Client: The target is a toxin, or possibly one domain of it: MKYRLRRQAESDLVEIWNYTAVRWGMSQAERYVGQVLYMLDMLGGNPRLGSSASEVRSGYRKKAVGSHIIFYREDDGVIDVVRILHQRMDLQHHLNS
The starting nanobody, numbered sequentially along the chain like the target, is: QVQLVETGGGLVQAGGSLRLSCAASGNTEDELMMGWYRQAPGKQRELVAAISSSGRTRYADSVQGRFTISRDNAKNAVYLQMNSLTPEDTAVYFCNAMDLGEHPPSPFPKYWGQGTQVTVSS

Here is the predicted structure of the unmutated complex.
């Protein structure tokens, strides 16, 4: 197992599905969410693919995929995915809660 | 394994209302994201409404303001109140659930009911 999603990140991923599906249909939602899941697998295999996000919180890393940013940290050899937020969201508000 | 049963479909005149119900049974200990999809003849299945375990809702533009999704967590049930129906709402309506407790997570629609027919006559 290469990564684990926090409960909030799981909810983020489902919301990405729902938003994309109502706006652009199921086929686009499948493709887009698939891209996010693929990136999570890649980060699990190489956590350094992302960049530092210490400006938000010490120890965090980030990686863009599509219109979203995956926020994560490495914890005991496993990627701990904190949030998956739209790039235009108020990142300090959503990450500090 | 989760099983979904839809009820409440039928024939209604334009301008009328229907209320659809969907009950989930089986392995429901994990939180479920539930929603309603529909498929009209000759069209692709589309998401109509979704509701999170915390009650946050999302609607397709074509039904916003006319349809209301709600849930009863104690019964693992979701409902779709459909008002101001038009012939364009004629479709088979499917209840759907996603299991948030799976690892690795699968945010794709996983469990489907058999569907219930809604027919709106002019």
């Amino acid at each position: 197992m290469k990564y684990r999603l926090r409960r909030q990140a799981e909810s983020d991923l489902v919301e990405i599905w729902n938003y994309t599906a109502v706006r652009w249909g199921m086929s686009q939602a499948e493709r887009y969410v698939g891209q996010v899941l693929y990136m999570l697998d890649m980060l699990g295999g190489n956590p350094r693919l992302g960049s530092s996000a210490s400006e938000v919180r010490s120890g965090y890393r980030k990686k863009a995929v599509g219109s979203h940013i995956i926020f994560y940290r490495e914890d005991d050899g496993v990627i701990d995915v904190v949030r998956i937020l739209h790039q235009r969201m108020d990142l300090q508000h959503h990450l500090n809660s | 394994q989760v099983q979904l049963v839809e009820t409440g479909g039928g024939l209604v005149q334009a301008g009328g209302s229907l209320r659809l119900s969907c009950a989930a049974s089986g392995n429901t200990e994990d939180e479920l994201m539930m929603g309603w999809y529909r498929q009209a003849p000759g069209k692709q299945r589309e998401l109509v409404a979704a509701i999170s375990s915390s009650g946050r809702t999302r609607y397709a533009d074509s039904v916003q303001g006319r349809f209301t999704i709600s849930r009863d967590n104690a019964k693992n049930a979701v409902y779709l109140q459909m008002n101001s129906l038009t012939p364009e709402d004629t479709a088979v309506y499917f209840c759907n659930a996603m299991d948030l407790g799976e690892h690795p997570p699968s945010p794709f629609p996983k469990y489907w009911g058999q569907g219930t027919q809604v027919t709106v006559s002019s």

Consultant: Every structure and outcome here is a computed prediction, and none rests on a binding measurement.

Client: What does A50L do in the binder's CDR2?

Consultant: It scores far below the starting design. A50 only grazes the target's N18, and with leucine there is no reliable model of the complex. The spot may be too tight for a larger side chain.

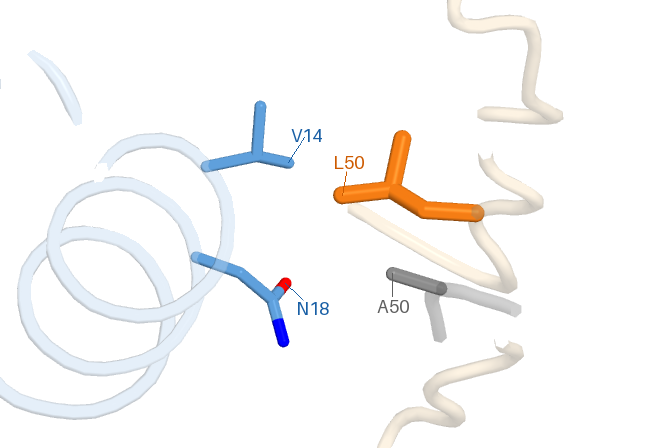
A50L near target V14 and N18, with the old side chain gray, the new one orange and target residues blue. In every panel, a dashed line is a polar contact in that particular model; only those that persist from model to model count as bonds in the text.

Client: And F108I, in CDR3?

Consultant: That scores above the start and becomes the best design so far. Isoleucine keeps phenylalanine's packing on target W17, E30 and V33 but gives up L37. Binder P107 also leaves L37 and gains W17, while binder E31 loses its salt bridge to target R7. A smaller hydrophobic residue may let the loop settle more comfortably.

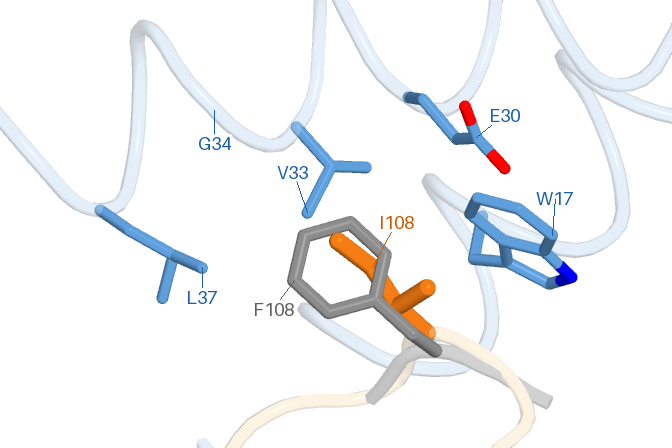
F108I among target W17, E30, V33, G34 and L37.

Client: Keeping I108, what about P105K in the same loop?

Consultant: It scores level with the best design so far and is not kept. Proline brushes target L5 and L37; lysine brushes only L37. The pose shifts: binder E102 gains a backbone hydrogen bond with target L5 and the E31 salt bridge returns, but binder P107 loses much of its packing. These changes may cancel.

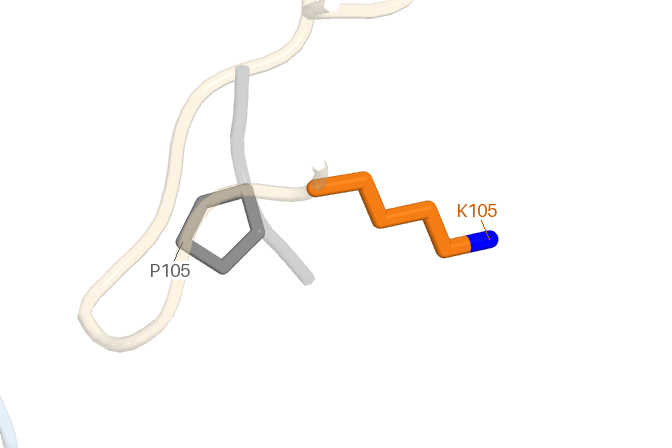
P105K, with the old binder laid onto the new pose and no target residue close enough to draw.

Client: How does P107N fare?

Consultant: Far below the best design so far. P107 lies against target L13, V14, W17 and V33, and asparagine yields no dependable pose. A flexible, polar residue probably suits that greasy helical surface poorly.

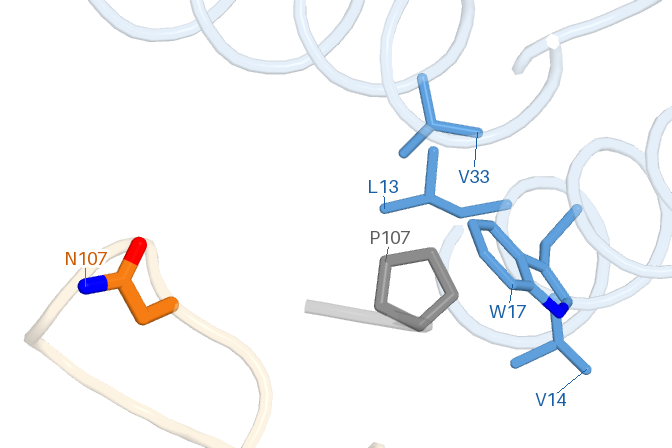
P107N laid onto the earlier design's pose, with target L13, V14, W17 and V33.

Client: What happens with L100F, also in CDR3?

Consultant: The score holds steady, so leucine stays. L100 hardly reaches target E10, whereas the ring rests on L5, E10 and V14, and binder P105 gains target Y3. There seems to be room for bulk, but the added contact brings no benefit.

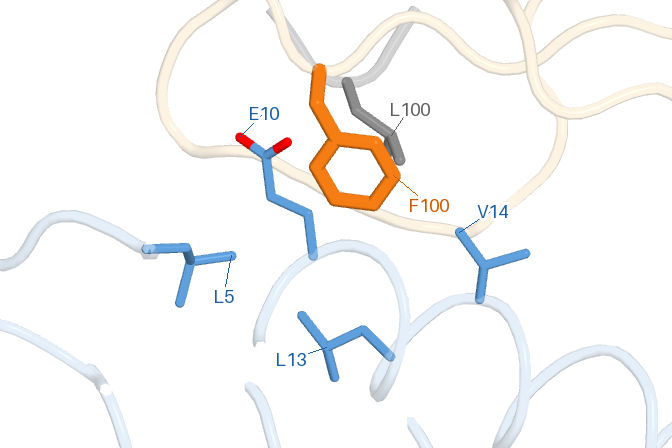
L100F beside target L5, E10, L13 and V14.

Client: And K110H, toward the end of CDR3?

Consultant: This step scores above the best design so far and is carried forward. Lysine has no lasting target contact, while histidine packs on target W17, plausibly because a flat ring suits tryptophan. The pose also shifts. Binder L100 gains target L13, and binder E102 meets target R4 and hydrogen-bonds to L5, backbone to backbone. Binder P107 leaves target L13, V14 and W17.

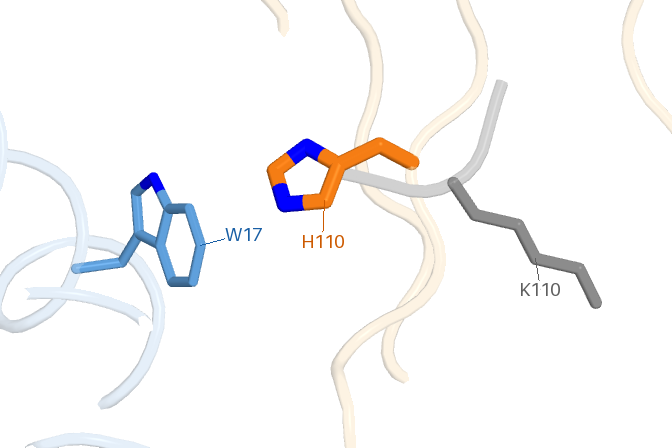
K110H next to target W17.

Client: With I108 and H110 in place, what does P104R do?

Consultant: It scores far below that design. This CDR3 proline nestles against target Y3, L5 and L37, and arginine leaves the complex without a convincing pose. A long, charged side chain likely replaces the compact ring poorly.

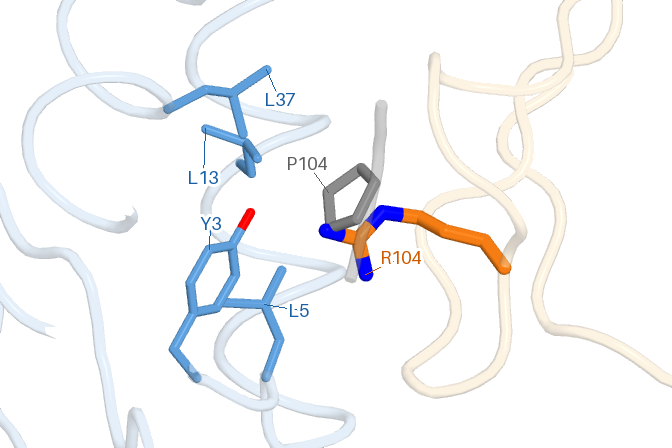
P104R laid onto the earlier design's pose, with target Y3, L5, L13 and L37.

Client: What about E102L?

Consultant: The result is far below the best design so far. E102 packs on target R4 and pairs its backbone with L5; leucine gives no trustworthy pose. It could in principle make the same backbone bond, so the contacts do not explain the drop.

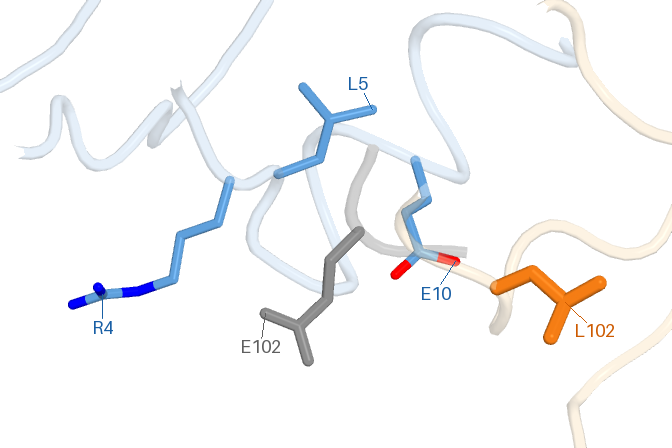
E102L laid onto the earlier design's pose, with target R4, L5 and E10.

Client: How does P104T compare?

Consultant: It falls far below the best design so far. Proline's packing on target Y3, L5 and L37 dwindles to a faint touch on L37. Binder E102 loses its backbone bond to target L5, and binder P107 leaves target E30. This suggests that P104 holds the loop in shape for its neighbors.

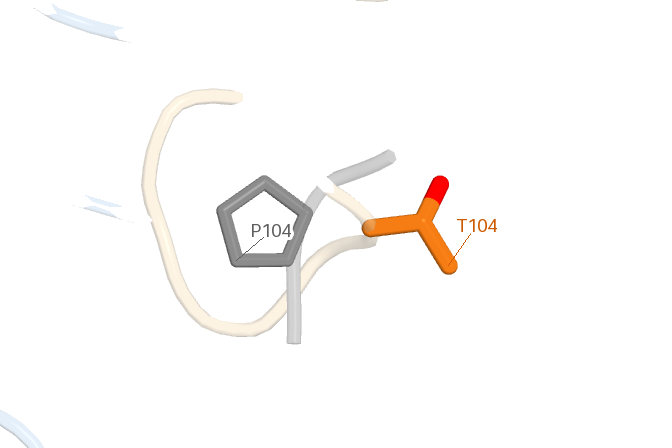
P104T, with the old binder laid onto the new pose and no target residue near enough to show.

Client: And A50L together with P104L?

Consultant: The pair scores far below the best design so far. A50's packing on target N18 and P104's on Y3, L5 and L37 give way to no credible pose. A50L already did this alone in the starting design, so leucine at 104 cannot be judged separately.

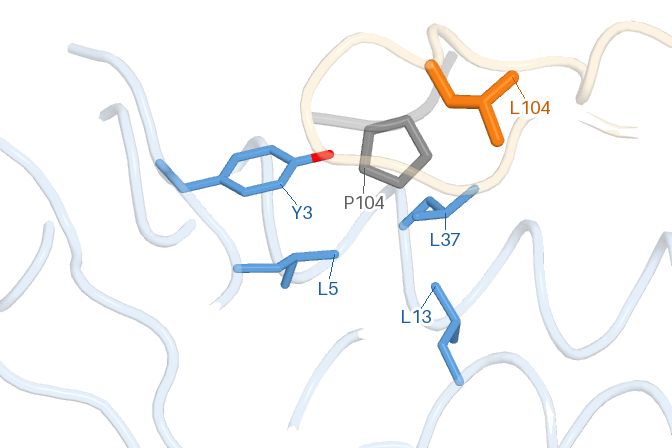
P104L with target Y3, L5, L13 and L37.

Client: What comes of M33S in CDR1 with E102P?

Consultant: Together they score above the best design so far, and both are kept. Serine retains methionine's contact with target V14 but not S11. Proline preserves the packing on target R4 and the backbone bond with L5, though binder P104 loses target L37. Proline may steady the loop against the target's strand, but neither mutation can be credited alone.

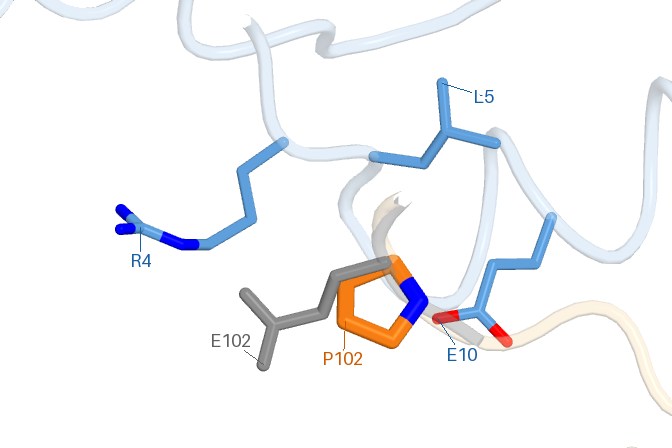
E102P alongside target R4, L5 and E10.

Client: On that design, how do S52T in CDR2 and P104R fare?

Consultant: They score below it. T52 reaches target V14, where serine has no stable contact. P104 packs on target L5; R104 instead hydrogen-bonds to Y3, packs on L37 and forms a salt bridge with D41. Meanwhile, binder E31 loses target R7 and binder P102 trades R4 for Y3. This step alone cannot separate the two mutations.

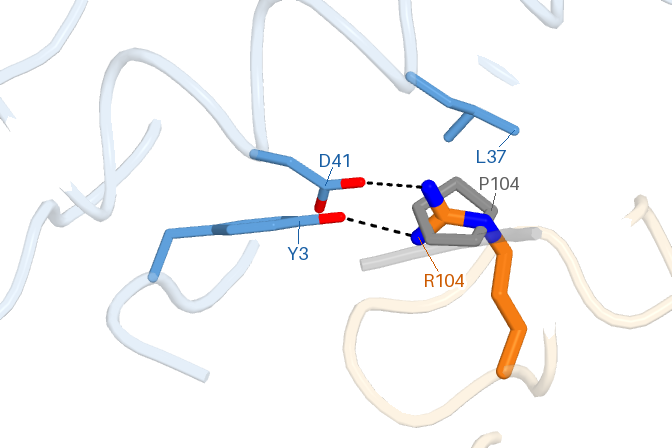
P104R with target Y3, L37 and D41, the old binder laid onto the new pose.

Client: What does P102F do?

Consultant: It scores below the best design so far. Phenylalanine keeps target R4 and adds Y3, but the backbone bond with L5 disappears. Glutamate and proline both support that bond, so backbone placement probably matters more here than hydrophobic bulk.

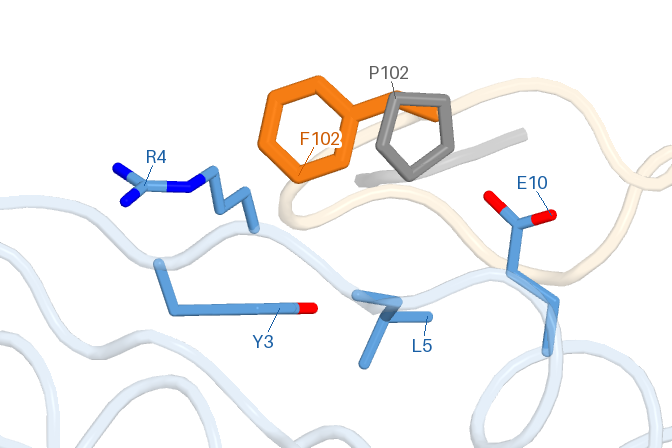
P102F near target Y3, R4, L5 and E10.

Client: And D30S in CDR1 with R58N in CDR2?

Consultant: They score about even with the best design so far, and neither is kept. D30 has no consistent contact, and serine just skims target E10. At binder position 58, the salt bridge to target E15 becomes a hydrogen bond, and packing survives on N18 and V22 but not Y19. Binder S33 gains a hydrogen bond to target N18 while binder Y37 loses one to W17, perhaps a balanced exchange.

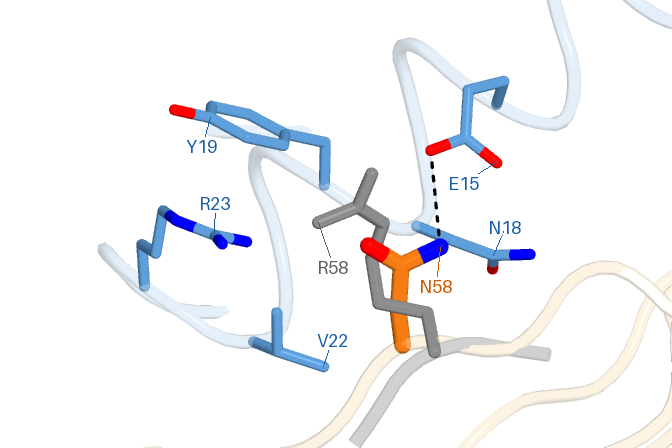
R58N with target E15, N18, Y19, V22 and R23.

Client: What about S33N with H103R in CDR3?

Consultant: The score is essentially unchanged, so both are left behind. Asparagine packs on target V14 as serine does. Arginine keeps histidine's contact with target Y3 and adds a salt bridge to D41, but also presses against the positive K2. That repulsion, and binder E31's lost bridge to target R7, may offset the gain.

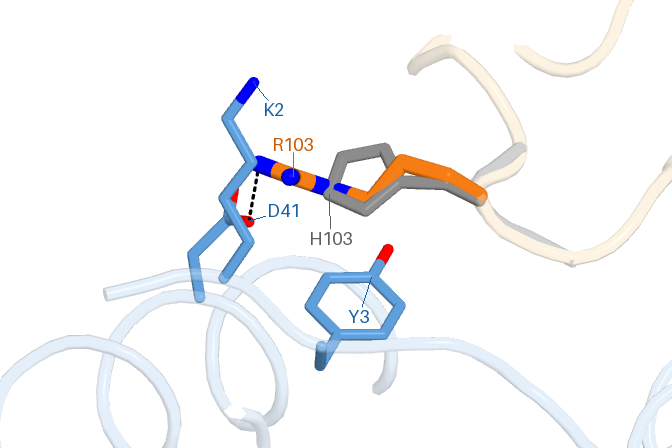
H103R among target K2, Y3 and D41.

Client: How does R58F do?

Consultant: It ties with the best design so far, and arginine remains. The ring packs on target E15, N18 and Y19, giving up V22 and the E15 salt bridge. Binder S33 and S54 gain hydrogen bonds to target N18 and E15, respectively. The charge at 58 appears dispensable, perhaps because neighbors compensate.

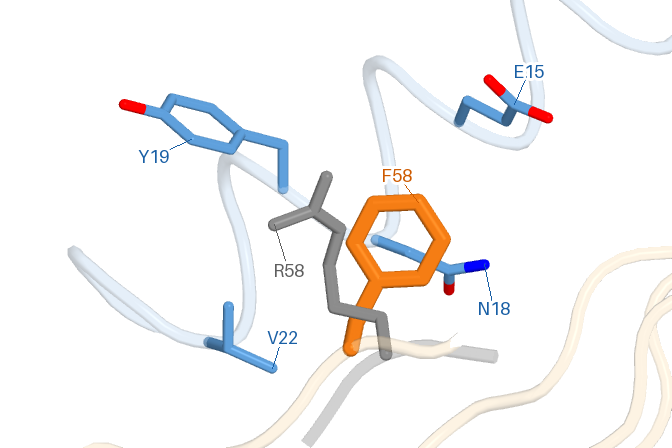
R58F against target E15, N18, Y19 and V22.

Client: And P104R alone, now that S33 and P102 are present?

Consultant: It scores below the best design so far. Arginine again exchanges proline's packing on target L5 for contacts with Y3, L37 and D41. Binder P102 loses target R4 and its backbone bond to L5. The D41 salt bridge seemingly cannot repay disturbing the loop along the strand.

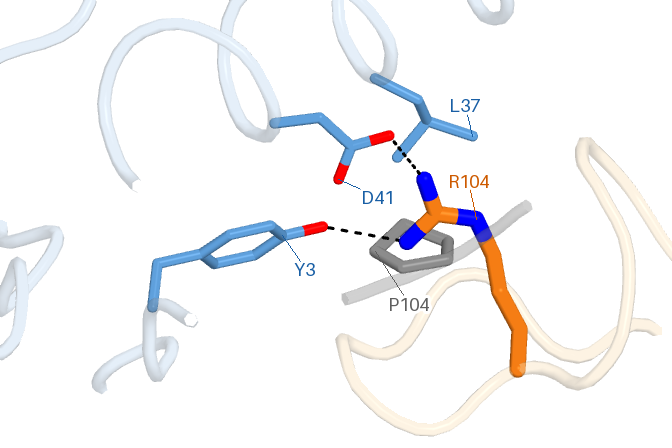
P104R beside target Y3, L37 and D41, with the old binder laid onto the new pose.

Client: What does M98L do at the start of CDR3?

Consultant: It scores on a par with the best design so far and is not adopted. Leucine keeps methionine's packing on target W17 and adds V14, while binder I108 moves from target V33 and L37 to W17. Either hydrophobic side chain seems adequate.

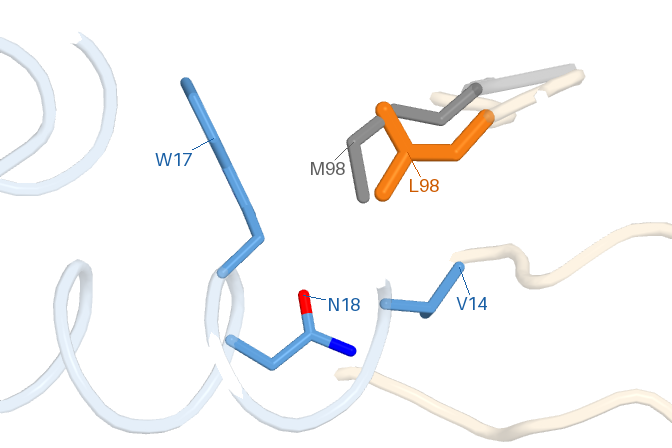
M98L near target V14, W17 and N18.

Client: And S52T by itself?

Consultant: Neither above nor below the best design so far, so serine stays. S52 has no persistent contact, and threonine only lightly touches target V14, E15 and N18. This points to P104R as the cause of their joint decline.

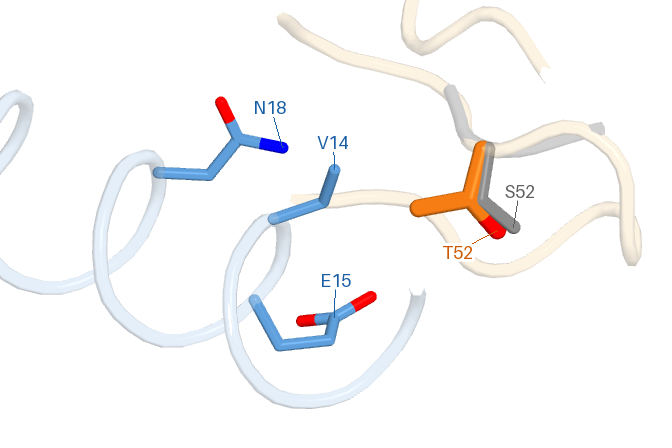
S52T close to target V14, E15 and N18.

Client: Which design is best overall?

Consultant: The one carrying M33S, E102P, F108I and K110H. It scores far above the start, with a confidently predicted interface: QVQLVETGGGLVQAGGSLRLSCAASGNTEDELSMGWYRQAPGKQRELVAAISSSGRTRYADSVQGRFTISRDNAKNAVYLQMNSLTPEDTAVYFCNAMDLGPHPPSPIPHYWGQGTQVTVSS

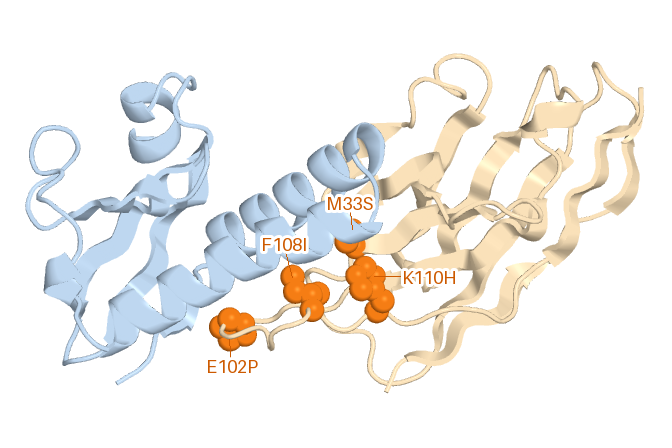
The whole final complex, target pale blue and binder pale orange, with side chains that differ from the start as orange spheres.

Client: So what does this target want from a binder?

Consultant: The predictions favor covering its helical face with hydrophobic and ring-shaped side chains. Target W17 is central, packed by binder M98 and H110 and hydrogen-bonded by Y37. Binder L100 covers target L13 and V14, and I108, preferred to phenylalanine, covers V33 and L37. The framework helps too: L47 lies on target N18, A21 and V22, and Y37, R45 and W112 on M26.

Along the target's strand, the predictions favor proline at binder 104 and a residue at 102, such as proline, that preserves the backbone bond to target L5. Binder E31 and R58 form salt bridges with target R7 and E15, though 58 tolerates asparagine or phenylalanine.

They argue against leucine at binder 50, leucine or phenylalanine at 102, arginine or threonine at 104, and asparagine at 107. Extra contacts seem worth little if they unsettle CDR3.